Side-chain changes in a minibinder against a dinitrogenase iron-molybdenum cofactor biosynthesis domain-containing protein

The binder covers a surface made of a strand, the loop that follows it and one face of a helix, with other loops at the edge. The target is a dinitrogenase iron-molybdenum cofactor biosynthesis domain-containing protein from Eubacteriales, possibly a single domain of it, and the binder has 94 residues. All structures and binding effects here are computed from modelled interfaces, not measured.

Target sequence: MRIAVPSHNGDIYKSCANSRQFMIFEVEDERVVSIEKRYSFIKKPEAVADLLYEYNVSVLICNDIGSRTRKAIRDHHIELIPGVIGEVNDAVIRYLSGERIGVPEYMYTCFNDEN

Starting binder sequence: SKKEELKEYKKFGKEFLKSKKELKKVAKELAVSNPLSALTLLHIFAIFEEGLKNDDEDEDEVDEDLFEAMKFAFEEAQKLMKKYPKIKEIVGLN

Folding the sequences together gives this model.
């Protein structure tokens, strides 16, 4: 499986749709087997979701995410874990350990259809 | 040095973008059979366009995120040209 995290200098970037970089973790048997950086420079709400889908991402861990991007992620059946802050590696390790991370209210928080 | 590498990526990106119009047609054709390659090609354009905007440059320092993105775009463009001879031919006509 693959886990994607919008990132900047090893920290989770504040805005999913505006992130230039994603760290993508290849996970086998609950272990990280590789980490790759991928880049997203098309400034459209759906572009991030389309890119992650084509990279076979199954889980997106992020902080803020706008309603358009959230819908696009859901339409691709990518598991969304929003409202996560801090270091990328830490968040992935905690997720893989079975810890509940993030802020579930962000799944339903409307940042008003502007994004 | 990173400055010398960035100059190389910018030079390549400038040449690559000369063919953007024709390469967009290729991306449209690829979108059906290889959507990842099509999306990658479109992101390569966006990355090179961003890296070439700086007329006054980032002068004192190399923006590390932009440098890594430009390197990524350069490497992915080379892979696409190898995988799709049509892309290589289009770029080589400039």
């Amino acid at each position: 499986m693959r886990i994607a995290v919008p990132s900047h200098n090893g920290d989770i970037y504040k805005s999913c749709a505006n992130s230039r970089q994603f760290m993508i973790f290849e996970v086998e048997d609950e272990r990280v087997v590789s980490i790759e950086k991928r880049y997203s420079f098309i400034k459209k709400p759906e572009a991030v979701a389309d890119l992650l889908y084509e990279y076979n991402v199954s889980v997106l861990i992020c902080n803020d995410i706008g309603s358009r991007t959230r819908k696009a992620i859901r339409d691709h059946h990518i598991e969304l874990i929003p409202g996560v802050i801090g270091e990328v590696n830490d968040a992935v390790i905690r997720y893989l350990s079975g810890e509940r991370i993030g802020v579930p209210e962000y799944m339903y928080t409307c940042f008003n259809d502007e994004n | 040095s990173k400055k010398e590498e960035l100059k190389e990526y910018k030079k390549f990106g400038k040449e690559f973008l000369k063919s953007k119009k024709e390469l967009k047609k290729v991306a449209k054709e690829l979108a059906v059979s290889n959507p990842l390659s099509a999306l990658t090609l479109l992101h390569i354009f966006a990355i090179f366009e961003e890296g070439l905007k700086n007329d006054d440059e980032d002068e004192d320092e190399v923006d590390e995120d932009l440098f890594e993105a430009m390197k990524f775009a350069f490497e992915e463009a080379q892979k696409l040209m190898k995988k799709y001879p049509k892309i290589k031919e289009i770029v080589g006509l400039n």

On the target, the strand supplies K37, R38 and Y39, the following loop S40, F41 and I42, and the helix A47, D50, L51, E54 and Y55, with H8, N9 and R20 in neighboring loops. The binder meets this surface with its second and third helices. Each mutant is compared with the baseline, the best design up to that point, and all changes are in the binder.

The first mutant, L36I, alters a helix 2 leucine that rests against target E54 and Y55. Predicted binding is much weaker. No reliable bound arrangement emerges, so new contacts cannot be assigned. Isoleucine branches next to the backbone and may fit this helical position less well than leucine.

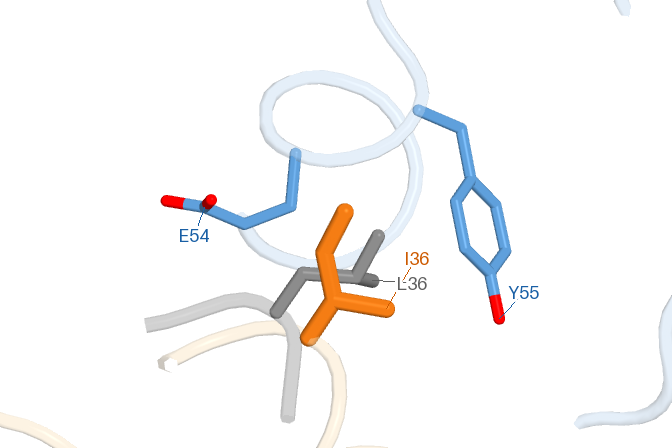
L36I is shown with target E54 and Y55, with the old side chain in gray, the new one in orange and target residues in blue. Dashes in these pictures mark polar contacts in a single prediction; the text follows the consensus of the predictions, so the two can differ.

H43F replaces a helix 2 histidine that touches target S40, I42 and L51 and hydrogen-bonds to the backbone of target F41. The change is computed to be strongly unfavorable, and the binder's placement becomes uncertain. Phenylalanine cannot make that hydrogen bond and probably crowds a polar stretch of backbone.

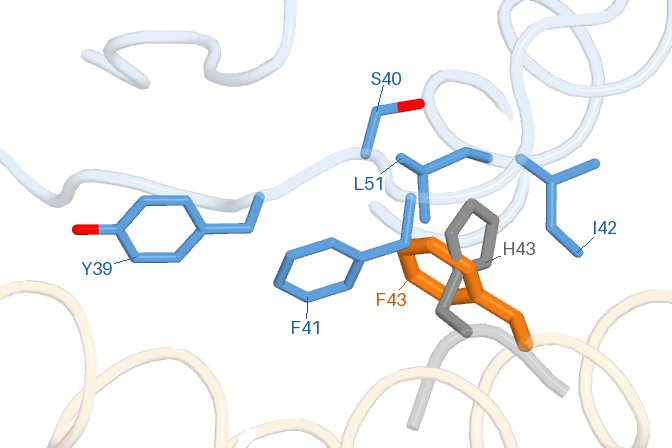
H43F is shown with target Y39, S40, F41, I42 and L51.

In L39M, the original helix 2 leucine lies against target E54. Predicted affinity is lower, and the model gives no dependable complex. The longer, more flexible methionine may hold its place less well.

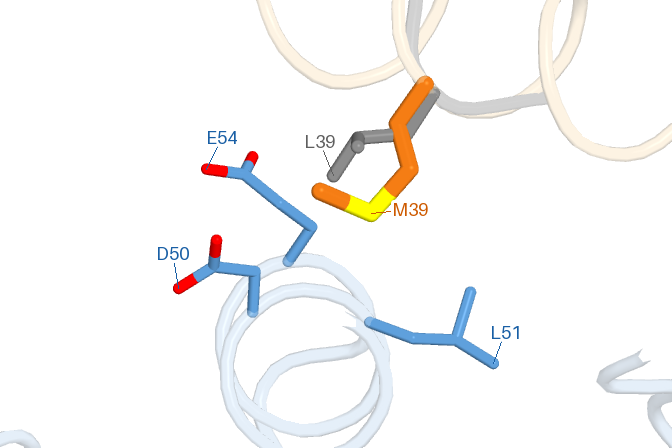
L39M is shown with target D50, L51 and E54.

A46I enlarges a helix 2 alanine that contacts target F41. This mutant has much lower predicted affinity and no trustworthy docked position. The extra bulk may be hard to accommodate in this particular baseline, but there are no contacts to confirm it.

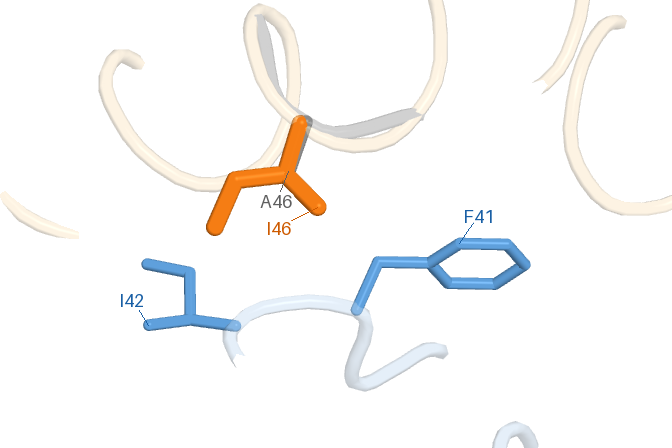
A46I is shown with target F41 and I42, with the mutant superimposed on the baseline's pose.

A38S adds a hydroxyl at a helix 2 position that has no persistent contact with the target. Predicted binding is stronger, and the mutant becomes the baseline. The serine also stays clear of the target, so its contacts do not explain the gain.

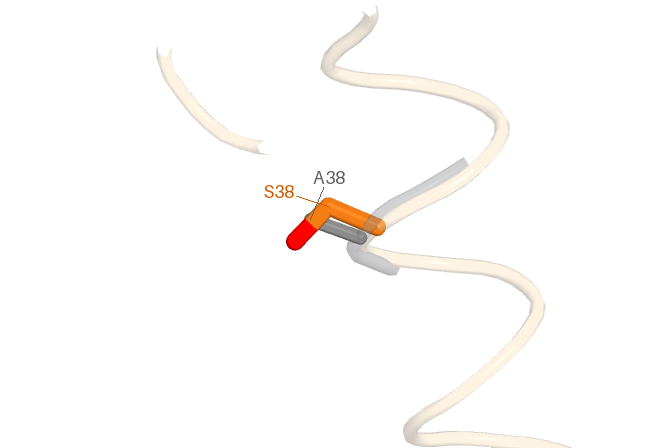
A38S is shown with no target residue near enough to be drawn.

E50D shortens a helix 2 glutamate that forms a salt bridge with target R20 and leans on target F41. The change is computed to be unfavorable. Aspartate keeps both interactions, so any explanation lies in finer detail, perhaps its shorter reach or its weaker preference for helices.

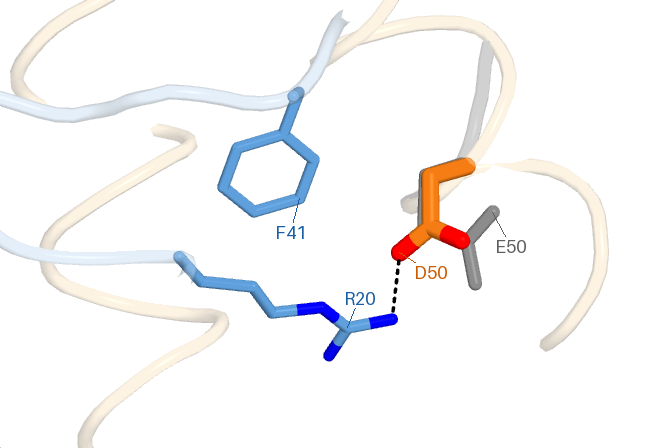
E50D is shown with target R20 and F41.

L39M is next applied to the baseline carrying A38S, where the leucine touches target D50, L51 and E54. Predicted affinity is far lower. Again the binding mode is unresolved, which suggests that leucine's compact, branched shape matters here beyond simply being hydrophobic.

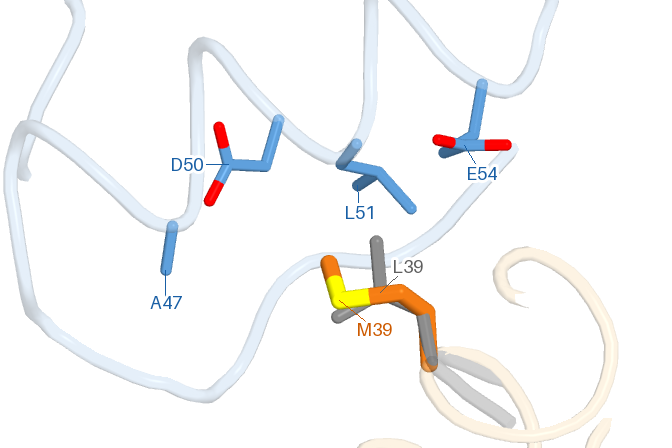
L39M is shown with target A47, D50, L51 and E54.

H43N returns to the histidine that contacts target S40, I42 and L51 and bonds to the target F41 backbone. Predicted binding is much stronger, and the change is carried forward. Asparagine hydrogen-bonds to the backbone of both Y39 and F41 on the target and still touches I42. Its small amide can donate and accept hydrogen bonds at once, which probably suits this backbone better than either ring.

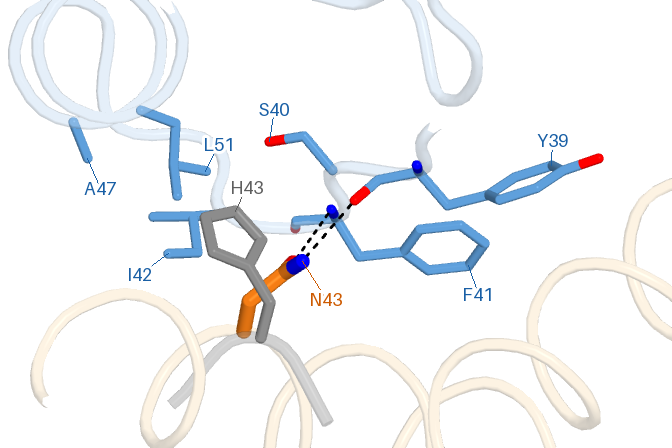
H43N is shown with target Y39, S40, F41, I42, A47 and L51.

The next mutant combines L36K, at the leucine against target E54 and Y55, with A69L, at a helix 3 alanine against target Y39 and F41. Together they are computed to be highly unfavorable. Both new side chains keep the same partners, and binder E76 gains a salt bridge with target R38. However, binder P35 leaves target E54, binder E68 leaves target Y39, and binder D65 loses its hydrogen bond to target H8. This suggests a shifted binder, though neither change can be singled out.

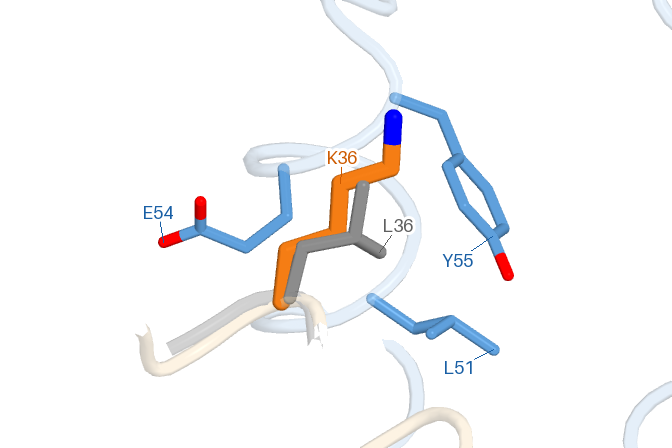
L36K is shown with target L51, E54 and Y55.

E50L removes the charge from the glutamate that pairs with target R20 and touches target F41. Predicted affinity is lower. Leucine retains only the F41 contact, so the lost salt bridge is a likely cost.

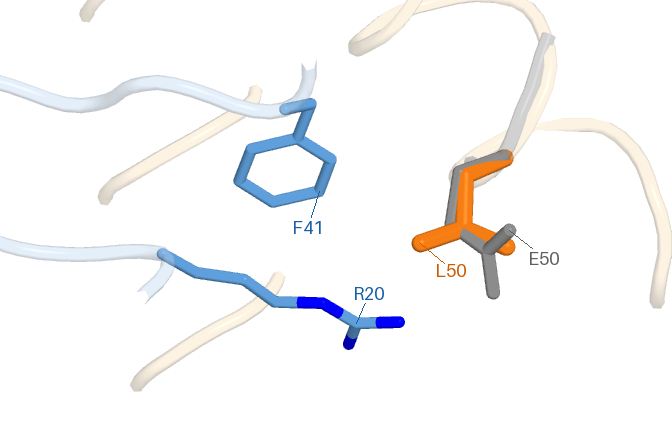
E50L is shown with target R20 and F41.

L36K is then paired with N43F, altering the leucine beside target E54 and Y55 and the asparagine bonded to the target's Y39 and F41 backbone. The result is far weaker predicted binding, with no well-defined complex. Phenylalanine cannot supply the hydrogen bonds, consistent with H43F, but the lysine may also contribute.

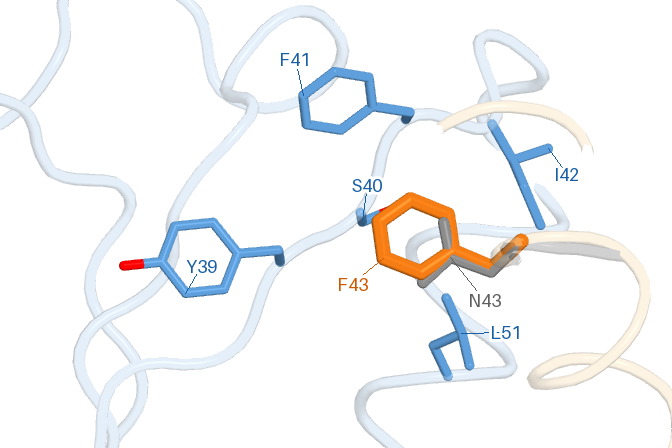
N43F is shown with target Y39, S40, F41, I42 and L51, with the mutant superimposed on the baseline's pose.

N34D and P35K alter a loop asparagine with no lasting target contact and the adjacent helix 2 proline, which touches target E54. Predicted affinity is higher, and both changes enter the baseline. Binder D34 stays off the target, while binder K35 lies along target D50 and E54 and forms a salt bridge with D50. A positive charge plausibly suits this acidic face, and aspartate may stabilize the start of the binder helix, but their contributions are not separated.

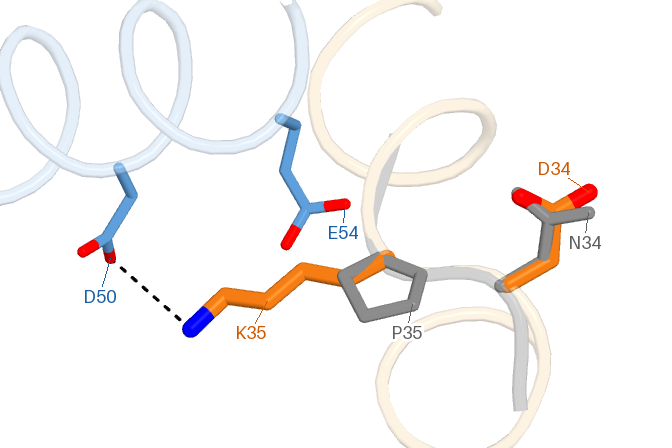
P35K and N34D are shown with target D50 and E54.

N43T and F72Y change the backbone-bonding asparagine and a helix 3 phenylalanine that lies against target R38 and Y39. The pair is computed to be very unfavorable. Threonine only grazes target Y39 through I42 and L51, without the hydrogen bonds. Tyrosine keeps target Y39 and bonds to target Y55 but leaves R38, and binder E68 loses its contact with target Y39. The missing backbone bonds are a plausible cause, although either change could be costly.

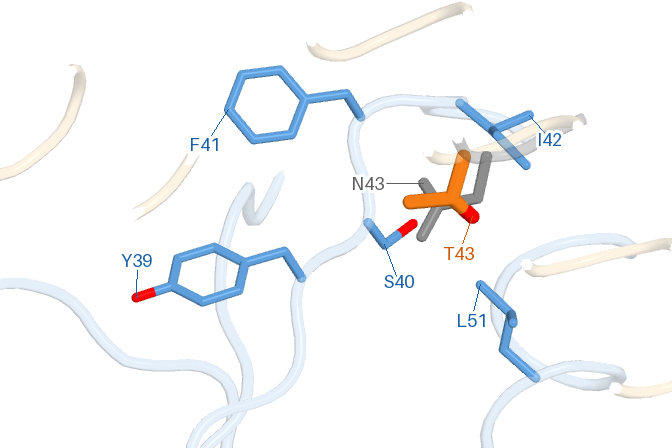
N43T is shown with target Y39, S40, F41, I42 and L51.

L36F and F72W enlarge the residues that contact target E54 and Y55 and target R38 and Y39, respectively. Predicted binding is much weaker. Binder F36 keeps the leucine's partners, whereas binder W72 retains only Y39. Binder D63 gains a salt bridge with target R20 and binder L66 reaches target F41, so the added bulk may reposition helix 3.

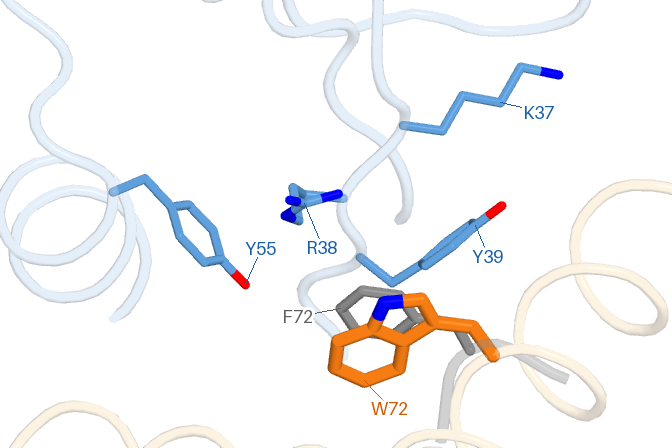
F72W is shown with target K37, R38, Y39 and Y55.

L39S and A69S put serines in place of the leucine now against target D50 and L51 and the alanine against target Y39 and F41. Predicted affinity is much lower. Binder S39 touches only L51, while binder S69 keeps both aromatic partners. Binder E68 gains a salt bridge with target K37 and a hydrogen bond to target Y39, but binder D65 loses its bond to target H8. Reduced nonpolar packing at either site may outweigh the new polar contacts.

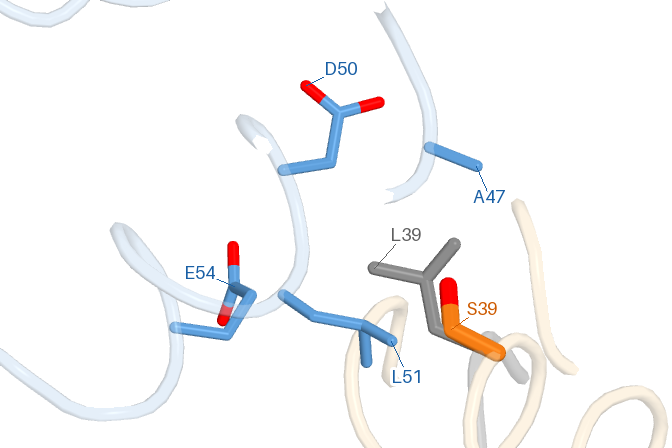
L39S is shown with target A47, D50, L51 and E54.

F72L removes the aromatic ring that contacts target R38 and Y39. Predicted binding is weaker. Leucine touches only Y39, although binder D65 now reaches target Y39 and binder L66 reaches target F41. Like tyrosine and tryptophan, leucine gives up R38, suggesting that phenylalanine has the right shape to span both strand residues.

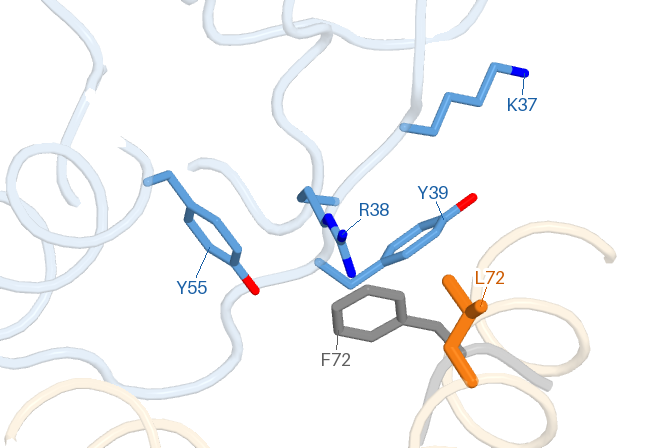
F72L is shown with target K37, R38, Y39 and Y55.

A46I is applied to the current baseline, where the alanine still contacts target F41. Predicted affinity is essentially unchanged, and alanine is retained. Isoleucine touches target I42 as well as F41, without evident benefit. Its earlier penalty therefore seems to depend on the surrounding sequence, perhaps on the bulkier histidine then at binder position 43, one helical turn away.

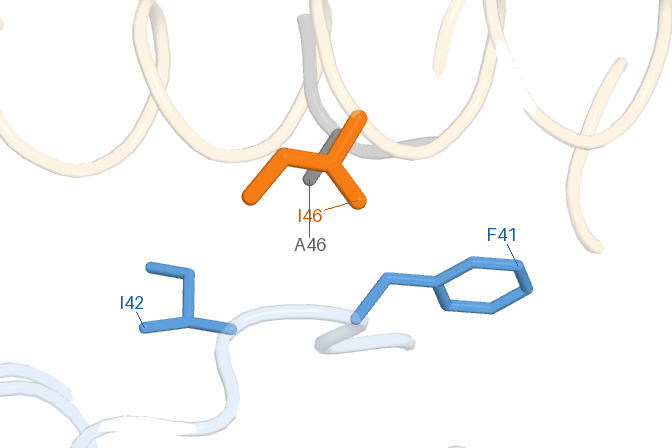
A46I is shown with target F41 and I42.

K35G and E50P replace the lysine paired with target D50 and the glutamate paired with target R20. The combination is computed to be strongly unfavorable. Glycine makes no sustained target contact, and proline keeps only target F41. Both salt bridges disappear, and both new residues tend to destabilize helices, so the loss probably has several causes.

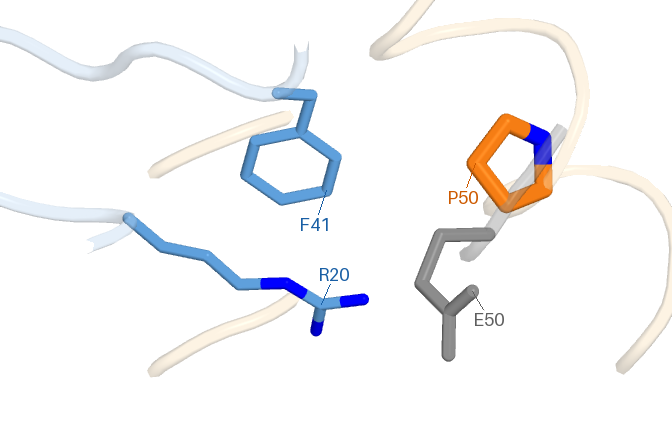
E50P is shown with target R20 and F41.

The best design overall carries N34D, P35K, A38S and H43N. Its predicted binding is much stronger than that of the starting binder, and its interface is modelled with confidence.

Final binder sequence: SKKEELKEYKKFGKEFLKSKKELKKVAKELAVSDKLSSLTLLNIFAIFEEGLKNDDEDEDEVDEDLFEAMKFAFEEAQKLMKKYPKIKEIVGLN

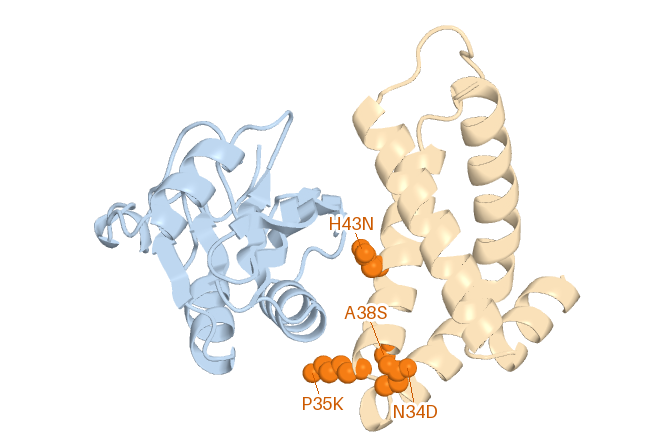
The final complex is shown with the target in pale blue, the binder in pale orange and side chains that differ from the start as orange spheres.

For this target, the predictions favor asparagine at binder position 43, hydrogen-bonded to the backbone of target Y39 and F41. Against the target helix they favor leucines at binder positions 36 and 39, and a lysine at 35, tested only together with D34, facing target D50 and E54. Binder position 50 does best with glutamate reaching target R20, and position 72 with phenylalanine spanning target R38 and Y39. Binder A46, I47 and A69 surround target F41, with isoleucine tolerated at 46 only in the later baseline. Binder D65 and E68 contact target H8 and Y39, but they and I47 are untested. Serine is favored at binder position 38, for reasons the contacts do not reveal.

The predictions argue against phenylalanine at binder position 43, isoleucine at 36, methionine at 39, a shorter or uncharged residue at 50 and leucine at 72. Larger rings at 36 and 72, and larger or polar residues at 69, fare poorly too, although they are seen only in paired changes.